The starting design is an antibody Fv that sits against a helical segment of fatty acid-binding protein 5 and reaches the neighboring loops. All structures and binding outcomes described here come from computation, and none has been measured.

Target sequence: MASLKDLEGKWRLMESHGFEEYMKELGVGLALRKMAAMAKPDCIITCDGNNITVKTESTVKTTVFSCNLGEKFDETTADGRKTETVCTFQDGALVQHQQWDGKESTITRKLKDGKMIVECVMNNATCTRVYEKVQ

Starting design: VH: QVQLQQSGAEVMKPGASVKISCKGTGYTFTDSFMEWVKQRPGHGLERIGEIDPEDGSTNYNEKFRGKATFTADKSSKTAYMQLSSLTSEDSAVYYCARMDKLKLYHEYWGQGTSVTVSS VL: DVLMTQTPLSLPVSLGDQASISCRSSQSYDPELEKMFFEWYLQKPGQSPKLLIYKASNRLSGVPDRFSGSGSGTDFTLKISRVEAEDLGVYYCFQDLMVNTTFGGGTKLEIK

A model of the two together, with the target as the first chain:
Amino acid sequence: MASLKDLEGKWRLMESHGFEEYMKELGVGLALRKMAAMAKPDCIITCDGNNITVKTESTVKTTVFSCNLGEKFDETTADGRKTETVCTFQDGALVQHQQWDGKESTITRKLKDGKMIVECVMNNATCTRVYEKVQ
Amino acid sequence: QVQLQQSGAEVMKPGASVKISCKGTGYTFTDSFMEWVKQRPGHGLERIGEIDPEDGSTNYNEKFRGKATFTADKSSKTAYMQLSSLTSEDSAVYYCARMDKLKLYHEYWGQGTSVTVSS
Amino acid sequence: DVLMTQTPLSLPVSLGDQASISCRSSQSYDPELEKMFFEWYLQKPGQSPKLLIYKASNRLSGVPDRFSGSGSGTDFTLKISRVEAEDLGVYYCFQDLMVNTTFGGGTKLEIK
Repeated sequence: MASLKDLEGKWRLMESHGFEEYMKELGVGLALRKMAAMAKPDCIITCDGNNITVKTESTVKTTVFSCNLGEKFDETTADGRKTETVCTFQDGALVQHQQWDGKESTITRKLKDGKMIVECVMNNATCTRVYEKVQ
Repeated sequence: QVQLQQSGAEVMKPGASVKISCKGTGYTFTDSFMEWVKQRPGHGLERIGEIDPEDGSTNYNEKFRGKATFTADKSSKTAYMQLSSLTSEDSAVYYCARMDKLKLYHEYWGQGTSVTVSS
Repeated sequence: DVLMTQTPLSLPVSLGDQASISCRSSQSYDPELEKMFFEWYLQKPGQSPKLLIYKASNRLSGVPDRFSGSGSGTDFTLKISRVEAEDLGVYYCFQDLMVNTTFGGGTKLEIK
């Protein structure tokens, strides 16, 4: 069973499926959605006990959040939403649950075959993004 | 010279559907997004949503989800908006507006299409 | 959802006056994206809206230099240094980031 520590490191986006559909469900405007779909971000995860920091870097935008597992915090997402977010670690996956304006979205990060599989879900839209470790 | 030519005025009964067209000339039709905007008499502008004519992808303001449906026909270089289940609240002038995918602003607007829903 | 609020709703002026119109968003996003997709429009009676300012501060070709746009974050301003008769009408702001955001409520620039 993978641990939270196994997600630590620098990861580079290699594959993306369903990201435009996910952003559409979030209400992202068409122009910004098309721009974001072309980005190939790096994701940097650091862990210190139950504290995690997730940084996403691209040529377009950099975002960062830090939190303690199980504790709610205020997050500003890459697309500009201000959410109440809680992160947990469940069944080998880092689960990030966001709530805003009566809506919700869940992002999971799980190690599989040496790759980080990120699944984004809102309503019926599901996105899968595959990251590889940067050497 | 970029031009957006919209279809003519429509007088409709409650419960009907109407389809408004917006033909784009003077540019490559698929190099732009098309925005749709509503203006009721005596009111401001309301954004309905947008379409990418290249792949047919759409985005709708939640107020208009289920009310408005966008399509685009590349061969005729025409964008369409259908309004369903018309009520008096749908009586308005409707505009299309073109956003160039590189410039990212709405420089060109259609002349507007008046829809009147009368009982 | 992000609401665009314009003030004032009505702006009576004499020709030659300076005019200033404010547009405020209810939430802050990314400052650079907020500017990039921020637009000002003028609509005269019986006409389609006409773009004046794009990317918060850039005048569209053909727009007189008496128009200037500024702002960042949640607060944007359109200024007209010397109002002329052709400037009368309703001004709207718009920020094309999220599909549920719509135009500001409008500011009517009119003669006293």

Binder residues carry H: for the heavy chain or L: for the light chain, and target residues have no prefix. Numbering is sequential along each chain and follows no antibody scheme.

H:Phe33 lies against Leu30, Ala31 and Lys34, while H:Asp52 and H:Asp55 form salt bridges with Lys34. In CDR-L3, L:Leu97 and L:Val99 make backbone-to-backbone hydrogen bonds with Gly29 and Gly27, respectively. CDR-L1 extends from the helix to Lys61 and Gly80. This design is the first running best.

## Design 1: H:Asn59 and L:Phe37

H:p.Asn59Ile + L:p.Phe37Tyr is expected to be a weaker binder than the running best. In CDR-H2, isoleucine trades asparagine's hydrogen bond to the Val28 backbone for packing against Lys24 and Leu30, and neighboring H:Thr58 loses its backbone hydrogen bond to Lys24. In CDR-L1, tyrosine keeps phenylalanine's contact with Ala31 but not with Met35. Either substitution could be responsible, and neither is kept.

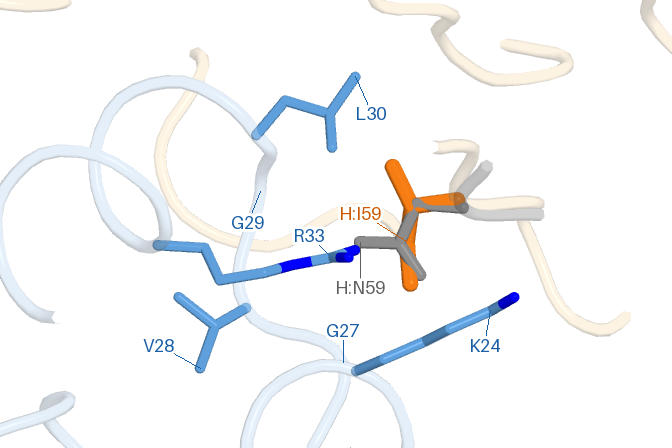
H:p.Asn59Ile near Lys24, Val28 and Leu30, with the old side chain gray, the new one orange and target residues blue. These views use one predicted model apiece and draw its polar contacts as dashes; the description keeps to bonds found in a majority of the models.

## Design 2: H:Phe33

H:p.Phe33Lys is predicted to be severely damaging and is discarded. The original CDR-H1 ring covers Leu30, Ala31 and Lys34, whereas the variant cannot be placed reliably on the target. A positive charge probably suits neither the nonpolar patch nor the adjacent Lys34.

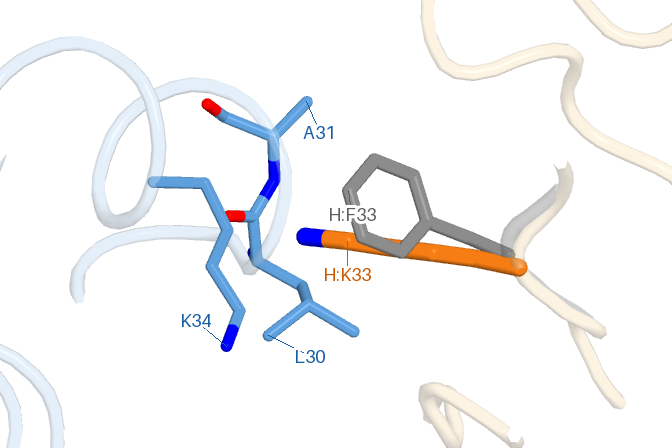
H:p.Phe33Lys laid onto the earlier design's pose, beside Leu30, Ala31 and Lys34.

## Design 3: H:Phe33

H:p.Phe33Trp is strongly disfavored by the calculation, so phenylalanine stays. No dependable binding arrangement emerges. Because tryptophan is also aromatic, the result suggests that the site at Leu30, Ala31 and Lys34 selects for size and shape as well as nonpolar character.

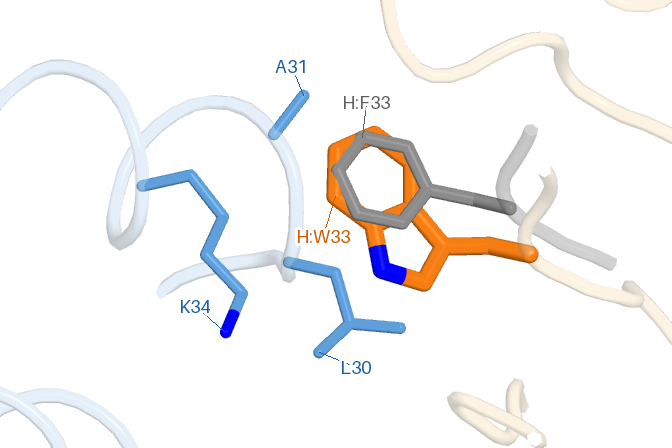
H:p.Phe33Trp with Leu30, Ala31 and Lys34.

## Design 4: L:Tyr29

With L:p.Tyr29Val, predicted binding is essentially unchanged, and the running best stands. Valine rests against Gly80 as tyrosine does, so this CDR-L1 contact appears not to need a ring. Elsewhere, H:Met99 gains contact with Ala31, H:Glu62 loses its salt bridge to Lys103, and L:Asp1 no longer lies near the like-charged Asp101.

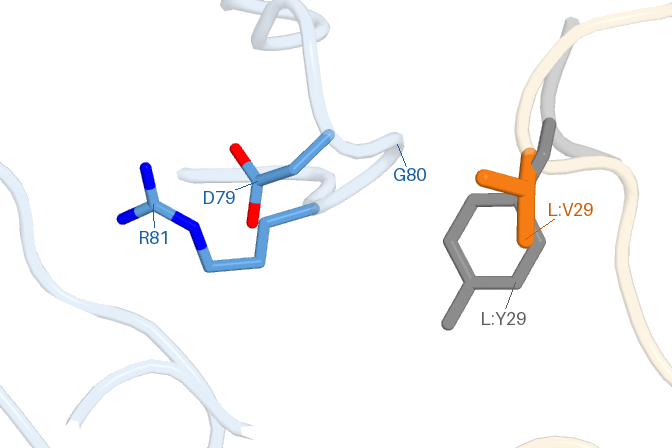
L:p.Tyr29Val beside Asp79, Gly80 and Arg81.

## Design 5: H:Ile51 and L:Tyr29

H:p.Ile51Phe + L:p.Tyr29Val is predicted to be tolerated, without gain, and is not carried forward. Both isoleucine and phenylalanine only graze Leu30 from CDR-H2. Valine here contacts Asp79 as well as Gly80 and makes a backbone hydrogen bond to Lys61, while L:Asp1 again leaves the vicinity of Asp101. These changes bring no evident benefit.

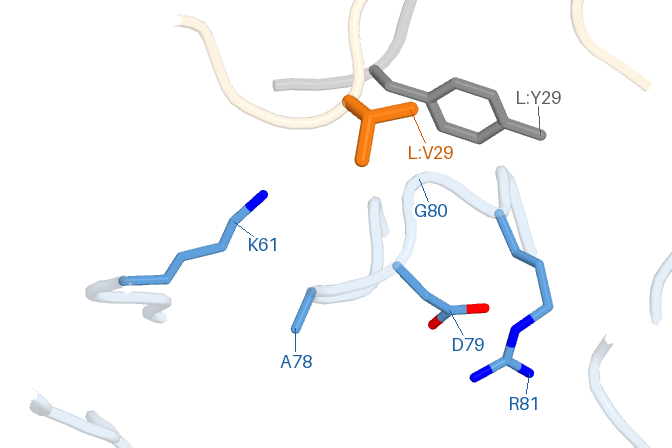
L:p.Tyr29Val with Lys61 and the stretch from Ala78 to Arg81.

## Design 6: L:Asp30

L:p.Asp30His performs about as well as the running best in silico and is not adopted. Histidine preserves this CDR-L1 position's packing against Lys61 but gives up the salt bridge. The charge pair may contribute little, as is common where water competes for charged groups.

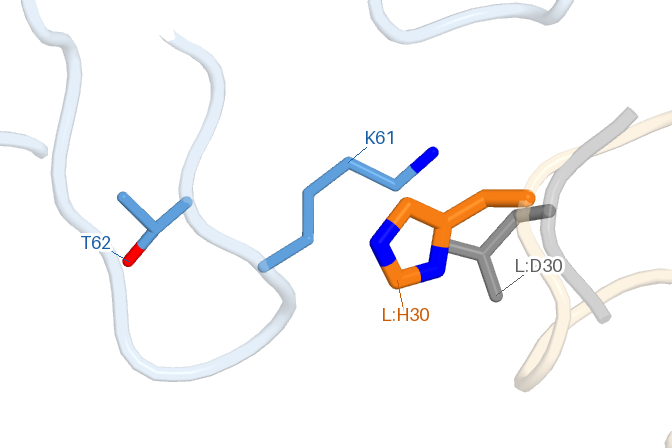
L:p.Asp30His next to Lys61 and Thr62.

## Design 7: H:Leu104 and L:Phe37

Predicted binding is greatly reduced by H:p.Leu104Tyr + L:p.Phe37Ile, and both are dropped. In the running best, L:Phe37 lies against Ala31 and Met35, which H:Leu104 of CDR-H3 just brushes. The variant's placement is too uncertain to assign contacts. Enlarging one side chain while shrinking the other may spoil the fit around the helix, but their effects cannot be separated.

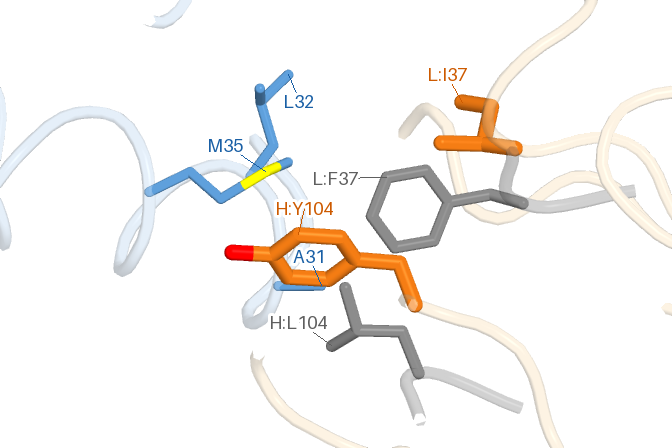
H:p.Leu104Tyr + L:p.Phe37Ile around Ala31, Leu32 and Met35.

## Design 8: H:Asn59

H:p.Asn59Arg underperforms in silico by a wide margin and is set aside. Asparagine hydrogen-bonds to the Val28 backbone, while the arginine variant has no trustworthy modelled complex. Together with the earlier isoleucine design, this hints at limited room, and arginine may also be repelled by Lys24 and Arg33.

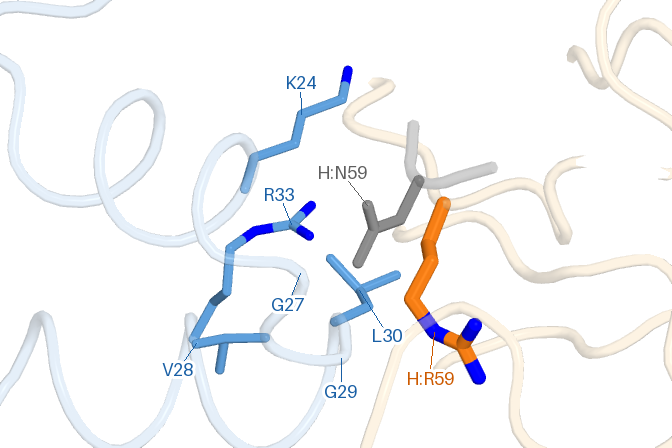
H:p.Asn59Arg among Lys24, Val28, Leu30 and Arg33.

## Design 9: H:Glu50

The calculation disfavors H:p.Glu50Tyr, and glutamate is retained. This CDR-H2 residue originally touches Leu30 and hydrogen-bonds to its backbone. With tyrosine the binding geometry is unresolved, so crowding by the ring is only a possible explanation.

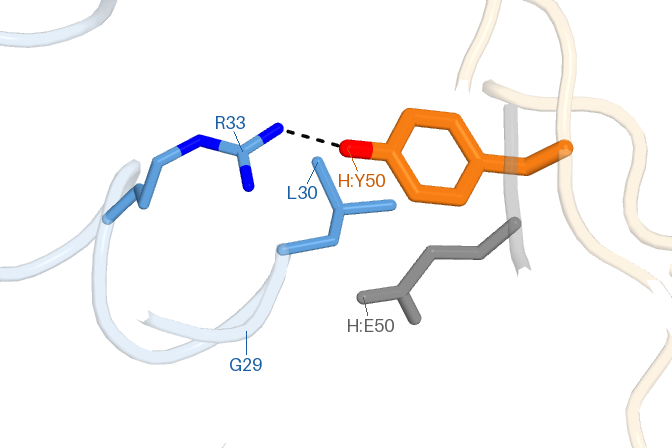
H:p.Glu50Tyr near Gly29, Leu30 and Arg33.

## Design 10: H:Leu104

H:p.Leu104Gln leaves predicted binding about the same and is not kept. Like leucine, glutamine makes only glancing contact with Ala31 and Met35, which may be why a polar group is acceptable. Elsewhere, H:Met99 meets Ala31 and L:Tyr29 meets Arg81.

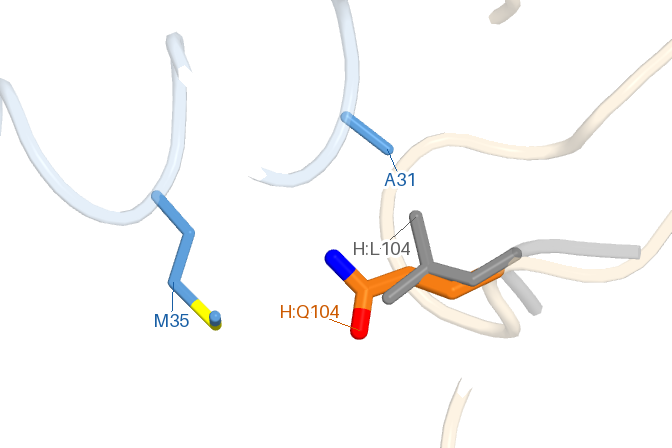
H:p.Leu104Gln with Ala31 and Met35.

## Design 11: H:Leu104

H:p.Leu104Pro is predicted to be damaging, and leucine remains. Proline still skims Ala31 but no longer reaches Met35. H:Met99 gains contact with Ala31 and L:Asp1 parts from Asp101, but both shifts also occur in neutral designs. The contacts explain little. Since glutamine is tolerated, proline may instead restrict the CDR-H3 backbone unfavorably.

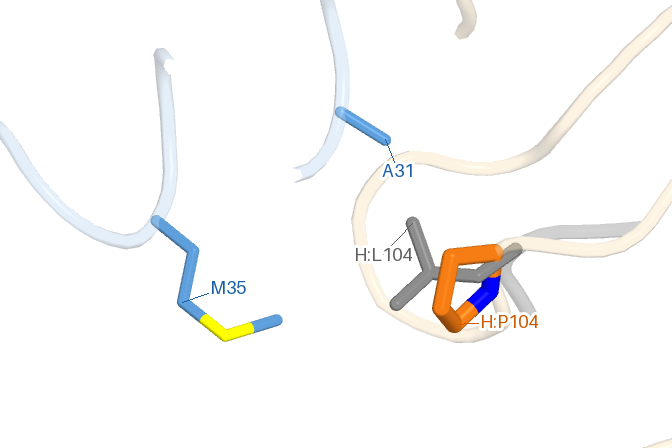
H:p.Leu104Pro with Ala31 and Met35.

## Design 12: L:Met98 and L:Val99

L:p.Met98Arg + L:p.Val99Thr is expected to be a much stronger binder and becomes the running best. In CDR-L3, methionine simply lies against Gly27 and Val28. Arginine keeps the Gly27 contact, hydrogen-bonds to the backbones of Leu26 and Gly27, and forms a salt bridge with Asp79. Threonine, similar in shape to valine, preserves the packing and backbone hydrogen bond at Gly27.

Arginine's guanidinium group suits a site offering both backbone carbonyls and a carboxylate. This is a plausible source of the gain, although neither substitution is tested alone. Elsewhere, L:Tyr29 picks up Arg81, while the hydrogen bonds from H:Glu50 and H:Asn59 and the H:Glu62 salt bridge disappear, suggesting that those bonds are dispensable here.

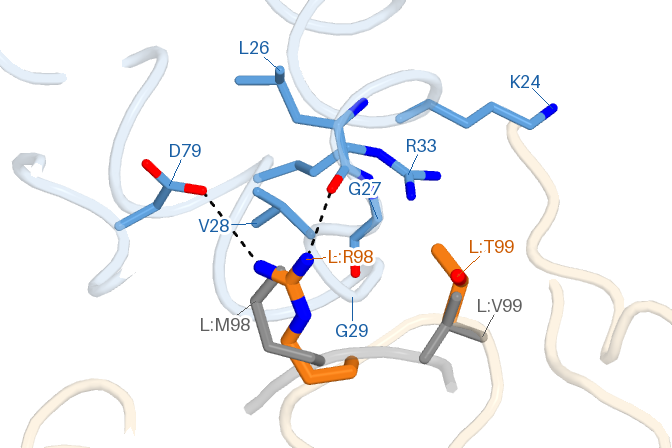
L:p.Met98Arg + L:p.Val99Thr beside Leu26, Gly27, Val28 and Asp79.

## Design 13: L:Glu34

Added to that pair, L:p.Glu34Gln is predicted to be advantageous and is carried into the running best. Neither side chain at this CDR-L1 position contacts the target consistently, so the effect appears indirect. L:Ser28 gains a hydrogen bond to Lys82, L:Asp30 reaches Thr76, and H:Leu104 settles against Met35, while L:Tyr29 releases Arg81. Removing a charge from this acidic loop may let it sit differently.

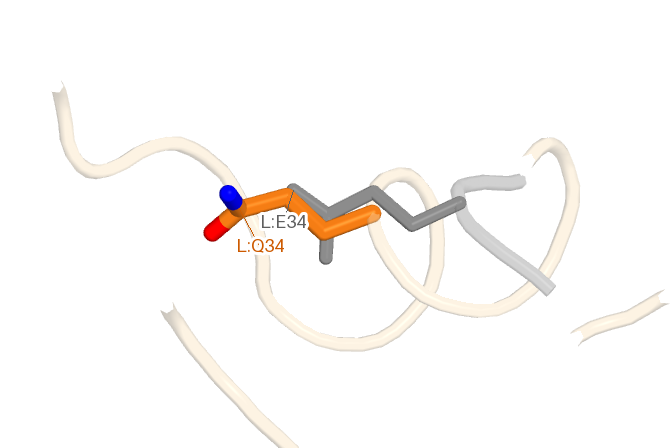
L:p.Glu34Gln, with no target residue close enough to be drawn.

## Design 14: L:Ser28 and L:Thr99

L:p.Ser28Trp + L:p.Thr99Phe sharply reduces predicted binding relative to the running best and is rejected. Tryptophan replaces serine's hydrogen bond to Lys82 with packing against Thr76 and Lys82. Phenylalanine keeps the Gly27 interactions and also touches Lys24. H:Asn59 gains a hydrogen bond to Arg33, but H:Leu104 loses Met35 and L:Asp30 loses Thr76. One or both large rings may shift the binder out of a better overall fit.

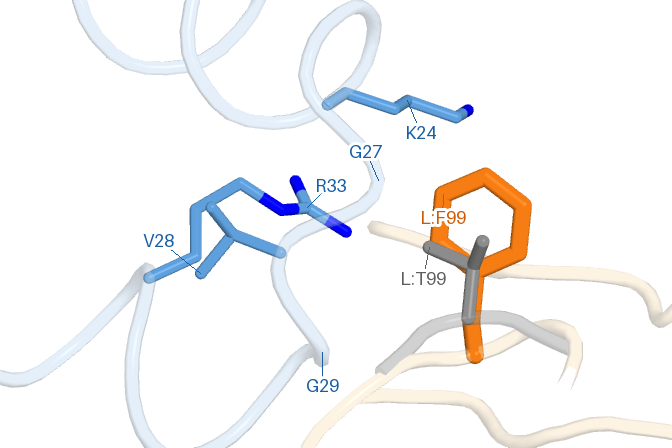
L:p.Thr99Phe near Lys24, Gly27 and Arg33.

## What the target favors

The best design overall is Design 13, carrying L:p.Glu34Gln + L:p.Met98Arg + L:p.Val99Thr. Its predicted binding is greatly improved over the start, and its interface is modelled with confidence.

Final design: VH: QVQLQQSGAEVMKPGASVKISCKGTGYTFTDSFMEWVKQRPGHGLERIGEIDPEDGSTNYNEKFRGKATFTADKSSKTAYMQLSSLTSEDSAVYYCARMDKLKLYHEYWGQGTSVTVSS VL: DVLMTQTPLSLPVSLGDQASISCRSSQSYDPELQKMFFEWYLQKPGQSPKLLIYKASNRLSGVPDRFSGSGSGTDFTLKISRVEAEDLGVYYCFQDLRTNTTFGGGTKLEIK

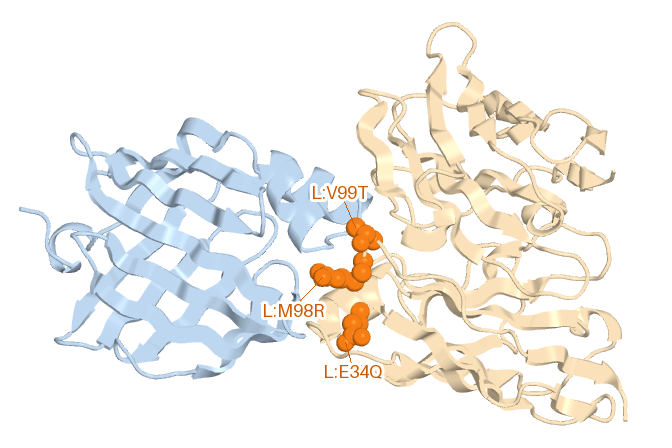
The whole final complex, with the target pale blue, the binder pale orange and the side chains that differ from the start as orange spheres.

On the heavy chain, the predictions favor keeping phenylalanine at H:33 against Leu30, Ala31 and Lys34. H:Asp52, H:Asp55 and H:Ser57 supply acidic and polar partners for Lys34, although they are never varied. On the light chain, the predictions favor arginine at L:98, linking the Leu26 and Gly27 backbones to Asp79, together with compact threonine at L:99. The CDR-L3 backbone bonds to Gly27 and Gly29 persist. Neutral glutamine is preferred to glutamate at L:34, and the best design keeps a small polar residue at L:28 and phenylalanine at L:37, now against Leu32.

Valine at L:29, histidine at L:30 and glutamine at H:104 appear tolerated in the starting design but offer no predicted gain. The calculations argue against lysine or tryptophan at H:33, tyrosine at H:50, arginine at H:59 and proline at H:104. They also disfavor large rings at L:28 and L:99 together, and both pairs that replace L:Phe37, though those results cannot be assigned to a single position.